Q: The target is Campylobacter cytolethal distending toxin C.

Target sequence: MKALAIIFLFVSISFANENITDAFQIRNANTGIPINIKRFSGQFNYQNWFLNDLGVDPKIKKVDKFSNSFPFGYVQFQVAADVKMCLQIAPSGFLALKNCKQDYDSGEFETIFQIIPTSSGAMQLRSLVLKTNECLGTFENPNVPIEDRVGLVRCVLEFFVDIEPKQLFVFSPPLSEAKVIR

Starting minibinder: MKELTKKEEELQHLMFNVPGNKIVNYFRGRFFLFDIDDFDPEGEILTEKEVKEKYPEFYKEYKKLKK

Predicted structure:
Amino acid sequence: MKALAIIFLFVSISFANENITDAFQIRNANTGIPINIKRFSGQFNYQNWFLNDLGVDPKIKKVDKFSNSFPFGYVQFQVAADVKMCLQIAPSGFLALKNCKQDYDSGEFETIFQIIPTSSGAMQLRSLVLKTNECLGTFENPNVPIEDRVGLVRCVLEFFVDIEPKQLFVFSPPLSEAKVIR
Amino acid sequence: MKELTKKEEELQHLMFNVPGNKIVNYFRGRFFLFDIDDFDPEGEILTEKEVKEKYPEFYKEYKKLKK
Repeated sequence: MKALAIIFLFVSISFANENITDAFQIRNANTGIPINIKRFSGQFNYQNWFLNDLGVDPKIKKVDKFSNSFPFGYVQFQVAADVKMCLQIAPSGFLALKNCKQDYDSGEFETIFQIIPTSSGAMQLRSLVLKTNECLGTFENPNVPIEDRVGLVRCVLEFFVDIEPKQLFVFSPPLSEAKVIR
Repeated sequence: MKELTKKEEELQHLMFNVPGNKIVNYFRGRFFLFDIDDFDPEGEILTEKEVKEKYPEFYKEYKKLKK
């Protein structure tokens, strides 16, 4: 009985560990709007994300011109609708989706971000698309759908300076069992 | 160019309504046309010549900011 109980315990721990990962929304602190890539033609699952933690990946760090200024690991945000696809800075400068592995392998790094913590508990989301000092931030333009009003702005390097909410983000619970509002 | 200048940041937020319920913008050396009713973040690439001919008021403002 002792050997069977030990084996059962290990199996239980393994299954629990595999089921801990939850999706989340990425909300802008200024607008409160979650990042949503296919809001018109897609499902709510295009605003839920999983974190792919790449750590201090040497391939990315090698080309990151600001790696010494931002001593954090690198991440991708996998969309819950299709975990092979990651949040991307498209060639237009708007947010889109791109195959996570293809982007990493090519070295384009349009899907690579850093999470930069701030004292407020919100975060800056630094993009590696330019390999320099650019973060996500919202802008005001009534001609652009509100969910798509995200572009690139300079990151704030000073940790003790107030950062405008337009370039701050928070993770919030996923939209998974809520009734769709028509 | 690898990093955005201050003027390039201003340009990516410069967008004009144009006929057909569309928006024209500029990002990193390219012009894009978007449909407001069916917004695709990849957009449609336009040449500078097309923008100058079809959207002269946007082109004028782009030239002011490009400097």

A: All the structures and binding effects here are computed predictions, not measurements.

Q: The first round changes binder phenylalanine 32, which rests on target Pro91 and Ser92, to glutamine. Might this variant be expected to bind more poorly?

A: Yes, much poorer binding is expected, and no reliable pose emerges. A flexible amide probably cannot replace the ring's broad packing surface.

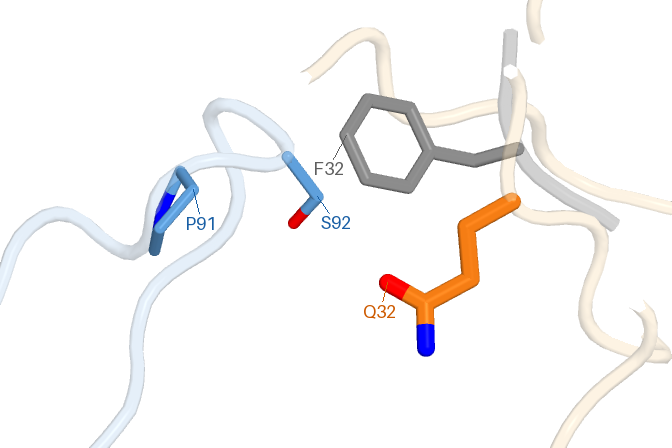
Phenylalanine 32 (gray) to glutamine (orange), overlaid on the earlier pose, with target Pro91 and Ser92 (blue). In every panel, a dashed line is a polar contact in that particular model; only those that persist from model to model count as bonds in the text.

Q: Binder Phe27 touches target Pro91, Ser92, Gly93 and Leu152. Does binding rise on changing phenylalanine 27 to tyrosine?

A: No, predicted binding falls. Tyr27 keeps those contacts except Leu152, suggesting that the added hydroxyl fits poorly.

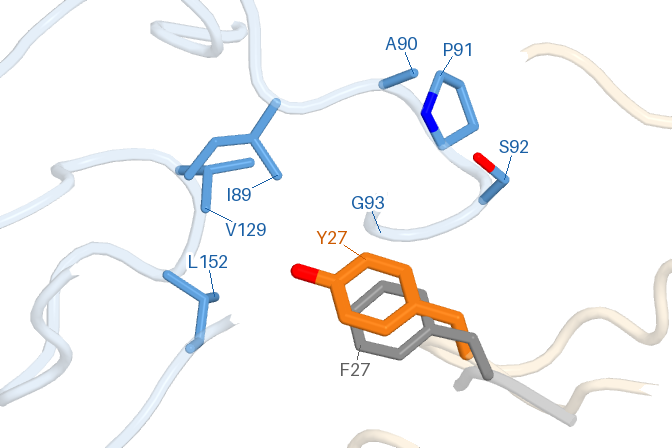
Phenylalanine 27 to tyrosine, with target Pro91, Ser92, Gly93 and Leu152.

Q: What is your verdict on phenylalanine 27 to leucine, arginine 30 to tyrosine and proline 41 to tryptophan? Arg30 grazes target Pro91, while Pro41 meets target Leu95 and Ala96 and hydrogen-bonds to Ser92.

A: Very unfavourable; predicted binding drops sharply. With no dependable pose, no single substitution can be blamed.

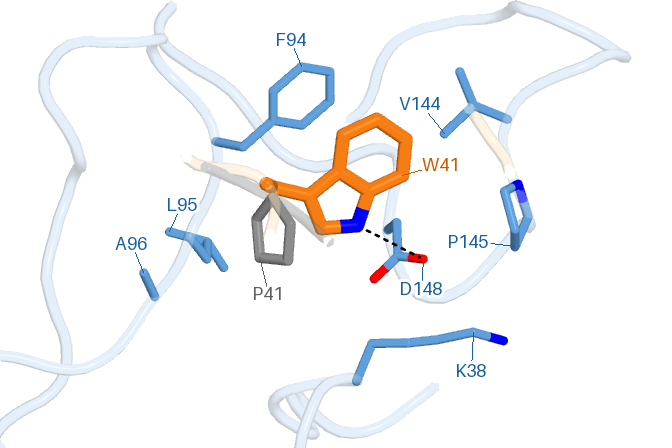
Proline 41 to tryptophan, with target Phe94, Leu95 and Ala96.

Q: Binder His13 and Met15 touch target Phe139, and Met15 also reaches target Phe94 and Val144. Do histidine 13 to methionine, methionine 15 to serine and phenylalanine 27 to leucine strengthen, weaken or preserve binding?

A: They weaken it greatly, by this estimate, leaving no credible pose. Smaller side chains at 15 and 27 may give up too much nonpolar packing.

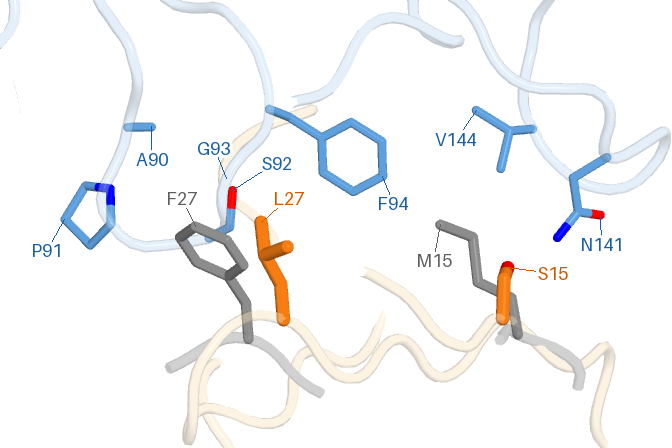
Phenylalanine 27 to leucine and methionine 15 to serine, overlaid on the earlier pose, with target Pro91, Phe94 and Val144.

Q: Might phenylalanine 27 to aspartate, removing the ring from target Pro91 and Leu152, bind more poorly?

A: Yes, poorer binding is expected. Asp27 touches target Ser92 and hydrogen-bonds to the Gly93 backbone, while binder Arg28 bonds to target Ala90's backbone. These bonds apparently do not repay the lost packing.

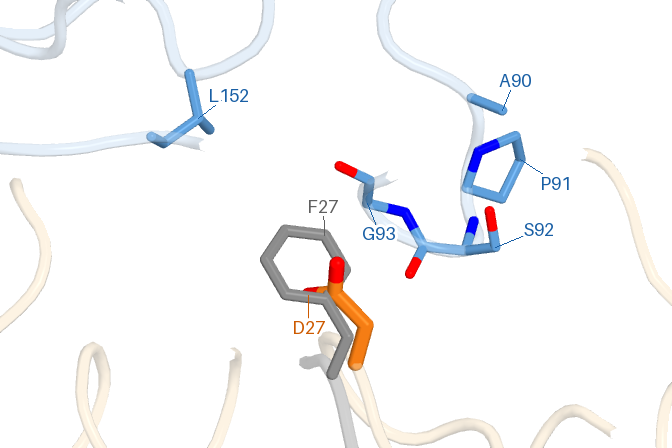
Phenylalanine 27 to aspartate, with target Ala90, Ser92 and Gly93.

Q: Binder Leu4 and Glu9 touch target Leu130 and Val153 respectively, and both hydrogen-bond to target Arg154. Binder Glu42 skims target Ser92. Does binding rise after leucine 4 to isoleucine, glutamate 9 to valine and glutamate 42 to alanine?

A: No, predicted binding stays about flat, so the starting design remains the current lead. Ile4 meets target Glu134 and Arg154, Val9 keeps Val153, and Ala42 has no lasting contact. New packing may offset the lost hydrogen bonds.

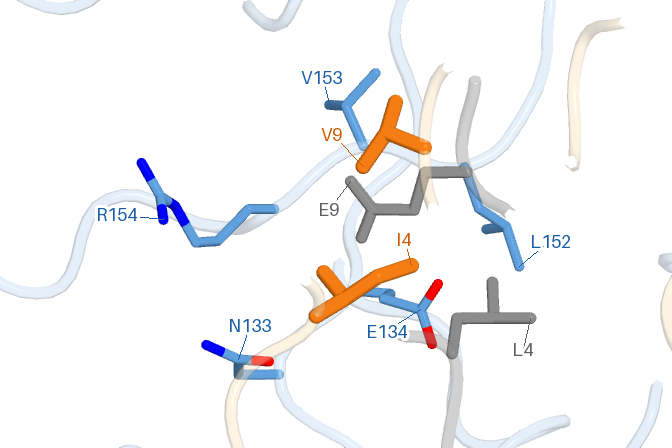
Leucine 4 to isoleucine and glutamate 9 to valine, overlaid on the new pose, with target Glu134, Val153 and Arg154.

Q: How would you judge phenylalanine 32 to lysine, replacing the ring on target Pro91 and Ser92?

A: Strongly unfavourable; modelled binding plunges and the pose is uncertain. As with glutamine, a polar tip seems a poor substitute for an aromatic face against proline.

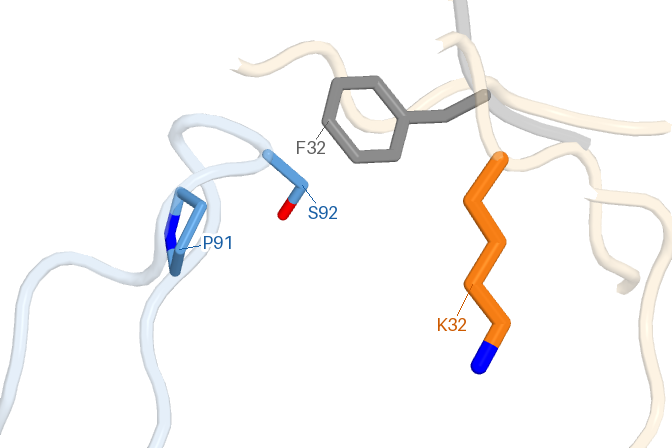
Phenylalanine 32 to lysine, overlaid on the earlier pose, with target Pro91 and Ser92.

Q: Ile23, on the binder's second strand, touches target Asn143 and Val144. What is your estimate for isoleucine 23 to tryptophan?

A: It strengthens predicted binding and becomes the current lead. Trp23 keeps Val144 and reaches target Phe94, although binder Met15 leaves target Phe139. The larger ring plausibly bridges this hydrophobic patch better.

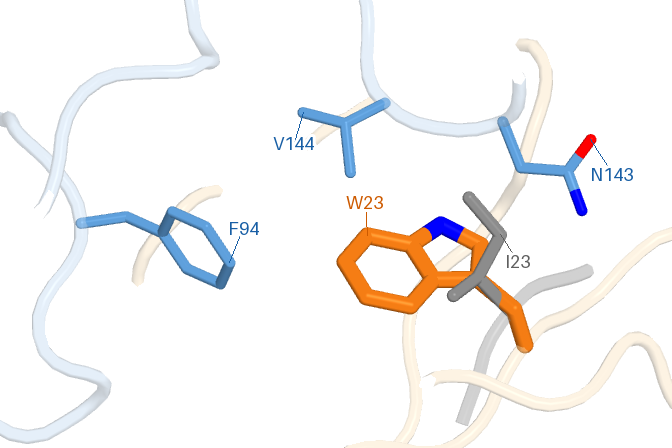
Isoleucine 23 to tryptophan, with target Phe94, Asn143 and Val144.

Q: Asp40, in a binder loop, only brushes target Arg39. Might aspartate 40 to isoleucine bind more poorly?

A: No; predicted binding is similar, and the substitution is not kept. Ile40 finds no steady partner, so this position probably contributes little.

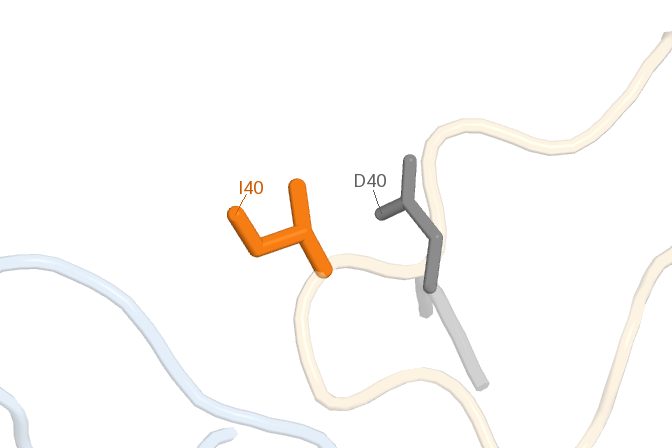
Aspartate 40 to isoleucine, overlaid on the new pose, with no target residue near enough to draw.

Q: In the current lead, Met1 contacts target Lys65 and Leu130, Met15 grazes target Asn141 and Asn143, and Asn25 skims target Ser92 and Phe94. Does binding rise after methionine 1 to tyrosine, methionine 15 to leucine and asparagine 25 to lysine?

A: Yes, predicted binding rises greatly, making this the current lead. Tyr1 rests on target Phe66. Leu15 packs against target Phe94 and Val144, its backbone hydrogen-bonding to Asn141 and Asn143. Lys25 lies on Phe94 and bonds to target Ser92's backbone, while binder Glu9 gains a salt bridge to target Lys166. Closer packing around Phe94 may explain the gain, but no substitution can be credited alone.

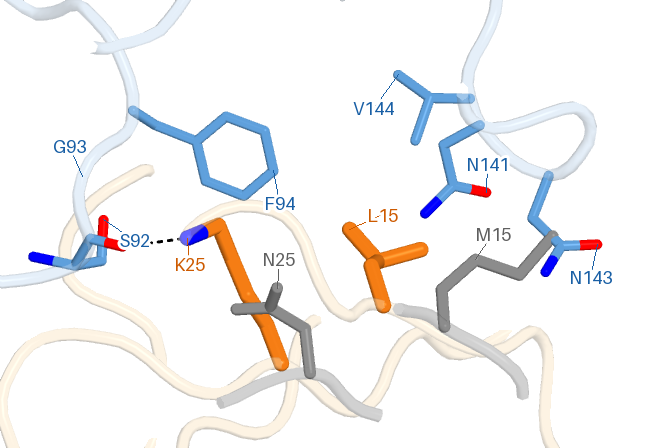
Methionine 15 to leucine and asparagine 25 to lysine, with target Ser92, Phe94 and Val144.

Q: Binder His13 now touches target Phe139, Gly151 and Leu152, hydrogen-bonding to Asn141 and Leu152. Binder Gln12 makes only glancing contacts, and Phe32 still covers target Pro91. What is your verdict on glutamine 12 to methionine, histidine 13 to phenylalanine and phenylalanine 32 to aspartate?

A: Very unfavourable; computed binding falls steeply. Met12 meets Leu152, Phe13 keeps only Phe139, and Asp32 hardly reaches target Ser92. Earlier rounds suggest that losing Phe32 could suffice, though His13's lost bonds may matter too.

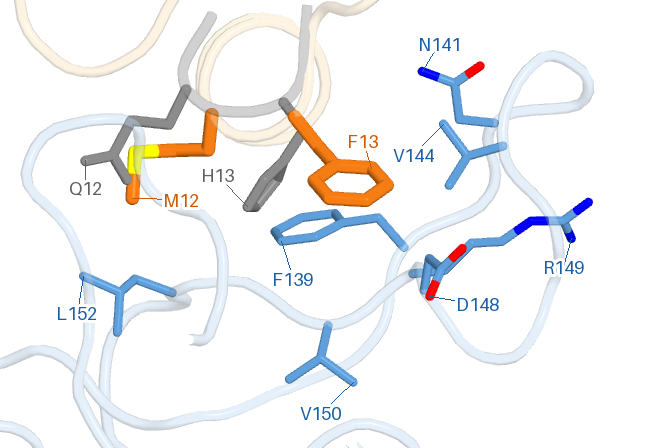
Histidine 13 to phenylalanine and glutamine 12 to methionine, with target Phe139, Asn141 and Leu152.

Q: Binder Phe27 still spans target Pro91, Ser92, Gly93 and Leu152. Does phenylalanine 27 to tyrosine strengthen, weaken or preserve binding in the current lead?

A: It weakens it greatly, by this estimate. Tyr27 again misses Leu152, and binder Glu9 loses its salt bridge. The hydroxyl may keep the ring from seating.

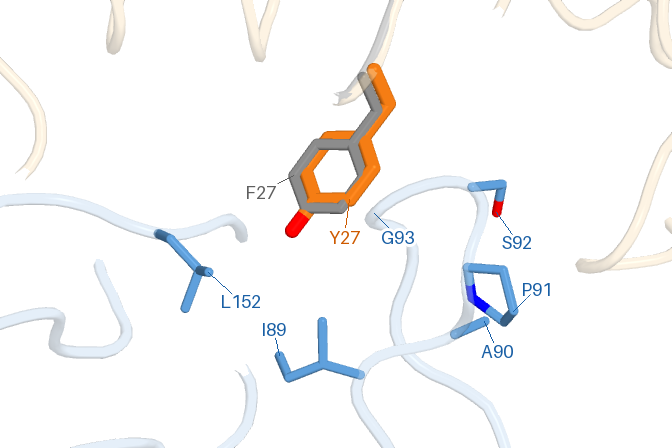
Phenylalanine 27 to tyrosine, with target Pro91, Gly93 and Leu152.

Q: Might tyrosine 1 to methionine, leucine 15 to phenylalanine and phenylalanine 27 to serine bind more poorly? The old residues' partners include target Phe66, Phe94 and Leu152, respectively.

A: No; binding is expected to be similar, and the current lead stays. Met1 has no stable contact, and Phe15 meets target Asn141 and Pro142. The pose shifts, with Ser27 hydrogen-bonding to the target backbone at Pro91, Ser92 and Gly93, which may compensate for the missing ring.

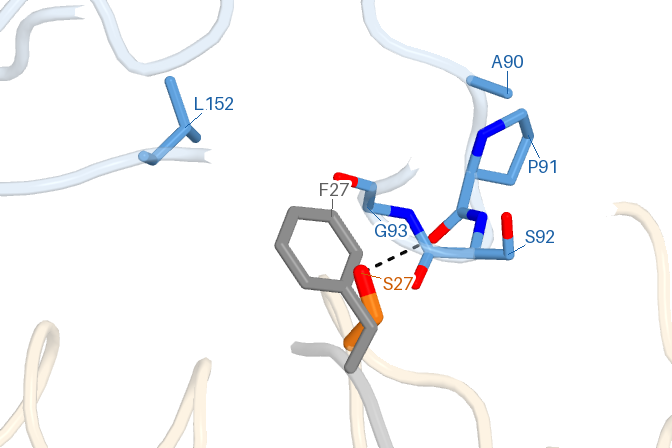
Phenylalanine 27 to serine, with target Pro91, Ser92 and Gly93.

Q: Binder Glu9 contacts target Val153 and Lys166, while binder Leu15 and Trp23 share target Phe94 and Val144. Does binding rise after glutamate 9 to tyrosine, leucine 15 to phenylalanine and tryptophan 23 to isoleucine?

A: No, it is predicted to fall. Tyr9 lies against target Glu134, Val153 and Arg154, Phe15 against target Phe139 and Asn141, and Ile23 against target Asn143. Losing both the salt bridge and the packing on Phe94 and Val144 is a plausible cause.

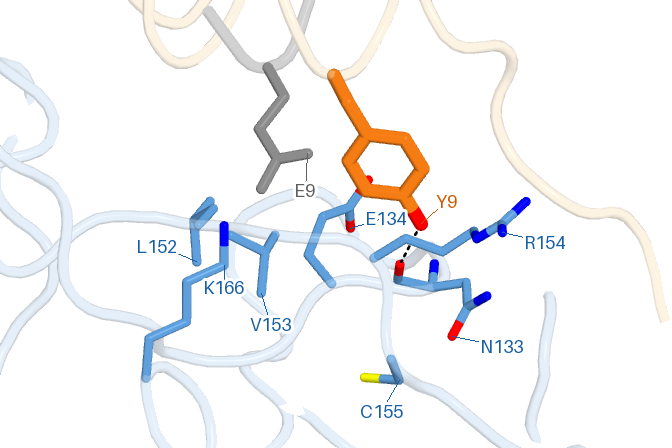
Glutamate 9 to tyrosine, with target Glu134, Val153, Arg154 and Lys166.

Q: What verdict would you give glutamate 9 to tyrosine and leucine 15 to phenylalanine alongside phenylalanine 16 to glutamine? Phe16 only grazes target Asn143.

A: Unfavourable; predicted binding goes down. Gln16 remains marginal, Phe15 keeps target Phe94 and Val144, and Tyr9 packs broadly without the bridge to target Lys166. That loss may matter, but the contacts do not clearly explain the decline.

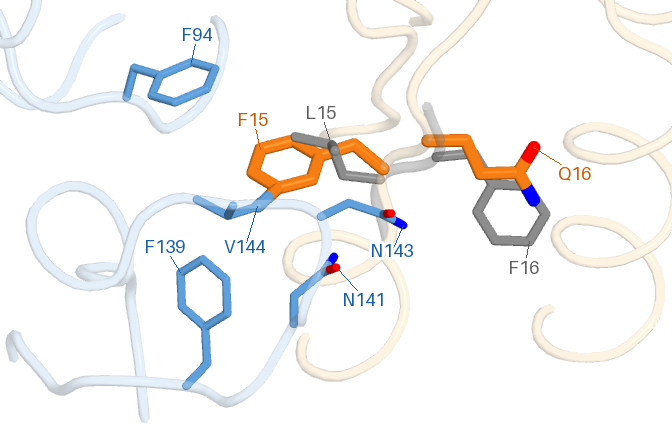
Leucine 15 to phenylalanine and phenylalanine 16 to glutamine, with target Phe94, Asn143 and Val144.

Q: Which design comes out best overall?

A: The one carrying methionine 1 to tyrosine, methionine 15 to leucine, isoleucine 23 to tryptophan and asparagine 25 to lysine. It is predicted to bind far better than the start, with a confidently modelled interface.

Final sequence: YKELTKKEEELQHLLFNVPGNKWVKYFRGRFFLFDIDDFDPEGEILTEKEVKEKYPEFYKEYKKLKK

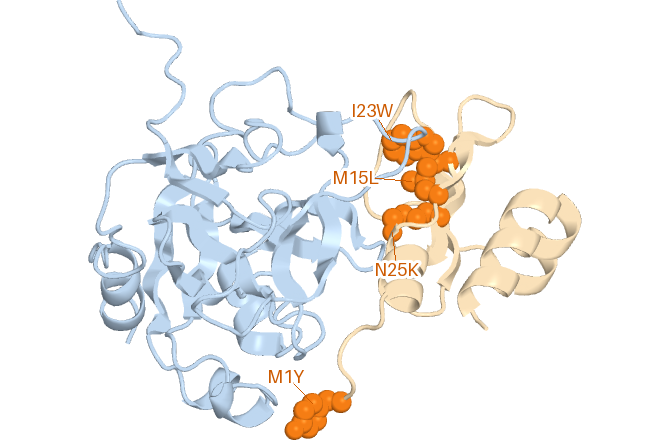
The final complex, with the target pale blue, the binder pale orange and the changed side chains as orange spheres.

Q: What does this target want from a binder?

A: The predictions favour nonpolar packing around target Phe94 and Val144. Tryptophan at binder position 23 helps by itself, while Leu15, Lys25 and Tyr1 help as a group. They also favour phenylalanines at binder positions 27 and 32 against target Pro91 and Ser92, although serine at 27 is tolerated with other substitutions in a shifted pose. Binder His13 and Glu9 supply polar contacts that seem worth keeping, on less direct evidence.

The predictions argue against polar or charged side chains at 32, and against tyrosine or aspartate at 27. Extra bulk at 9 and 15 brings no predicted gain in the combinations tried.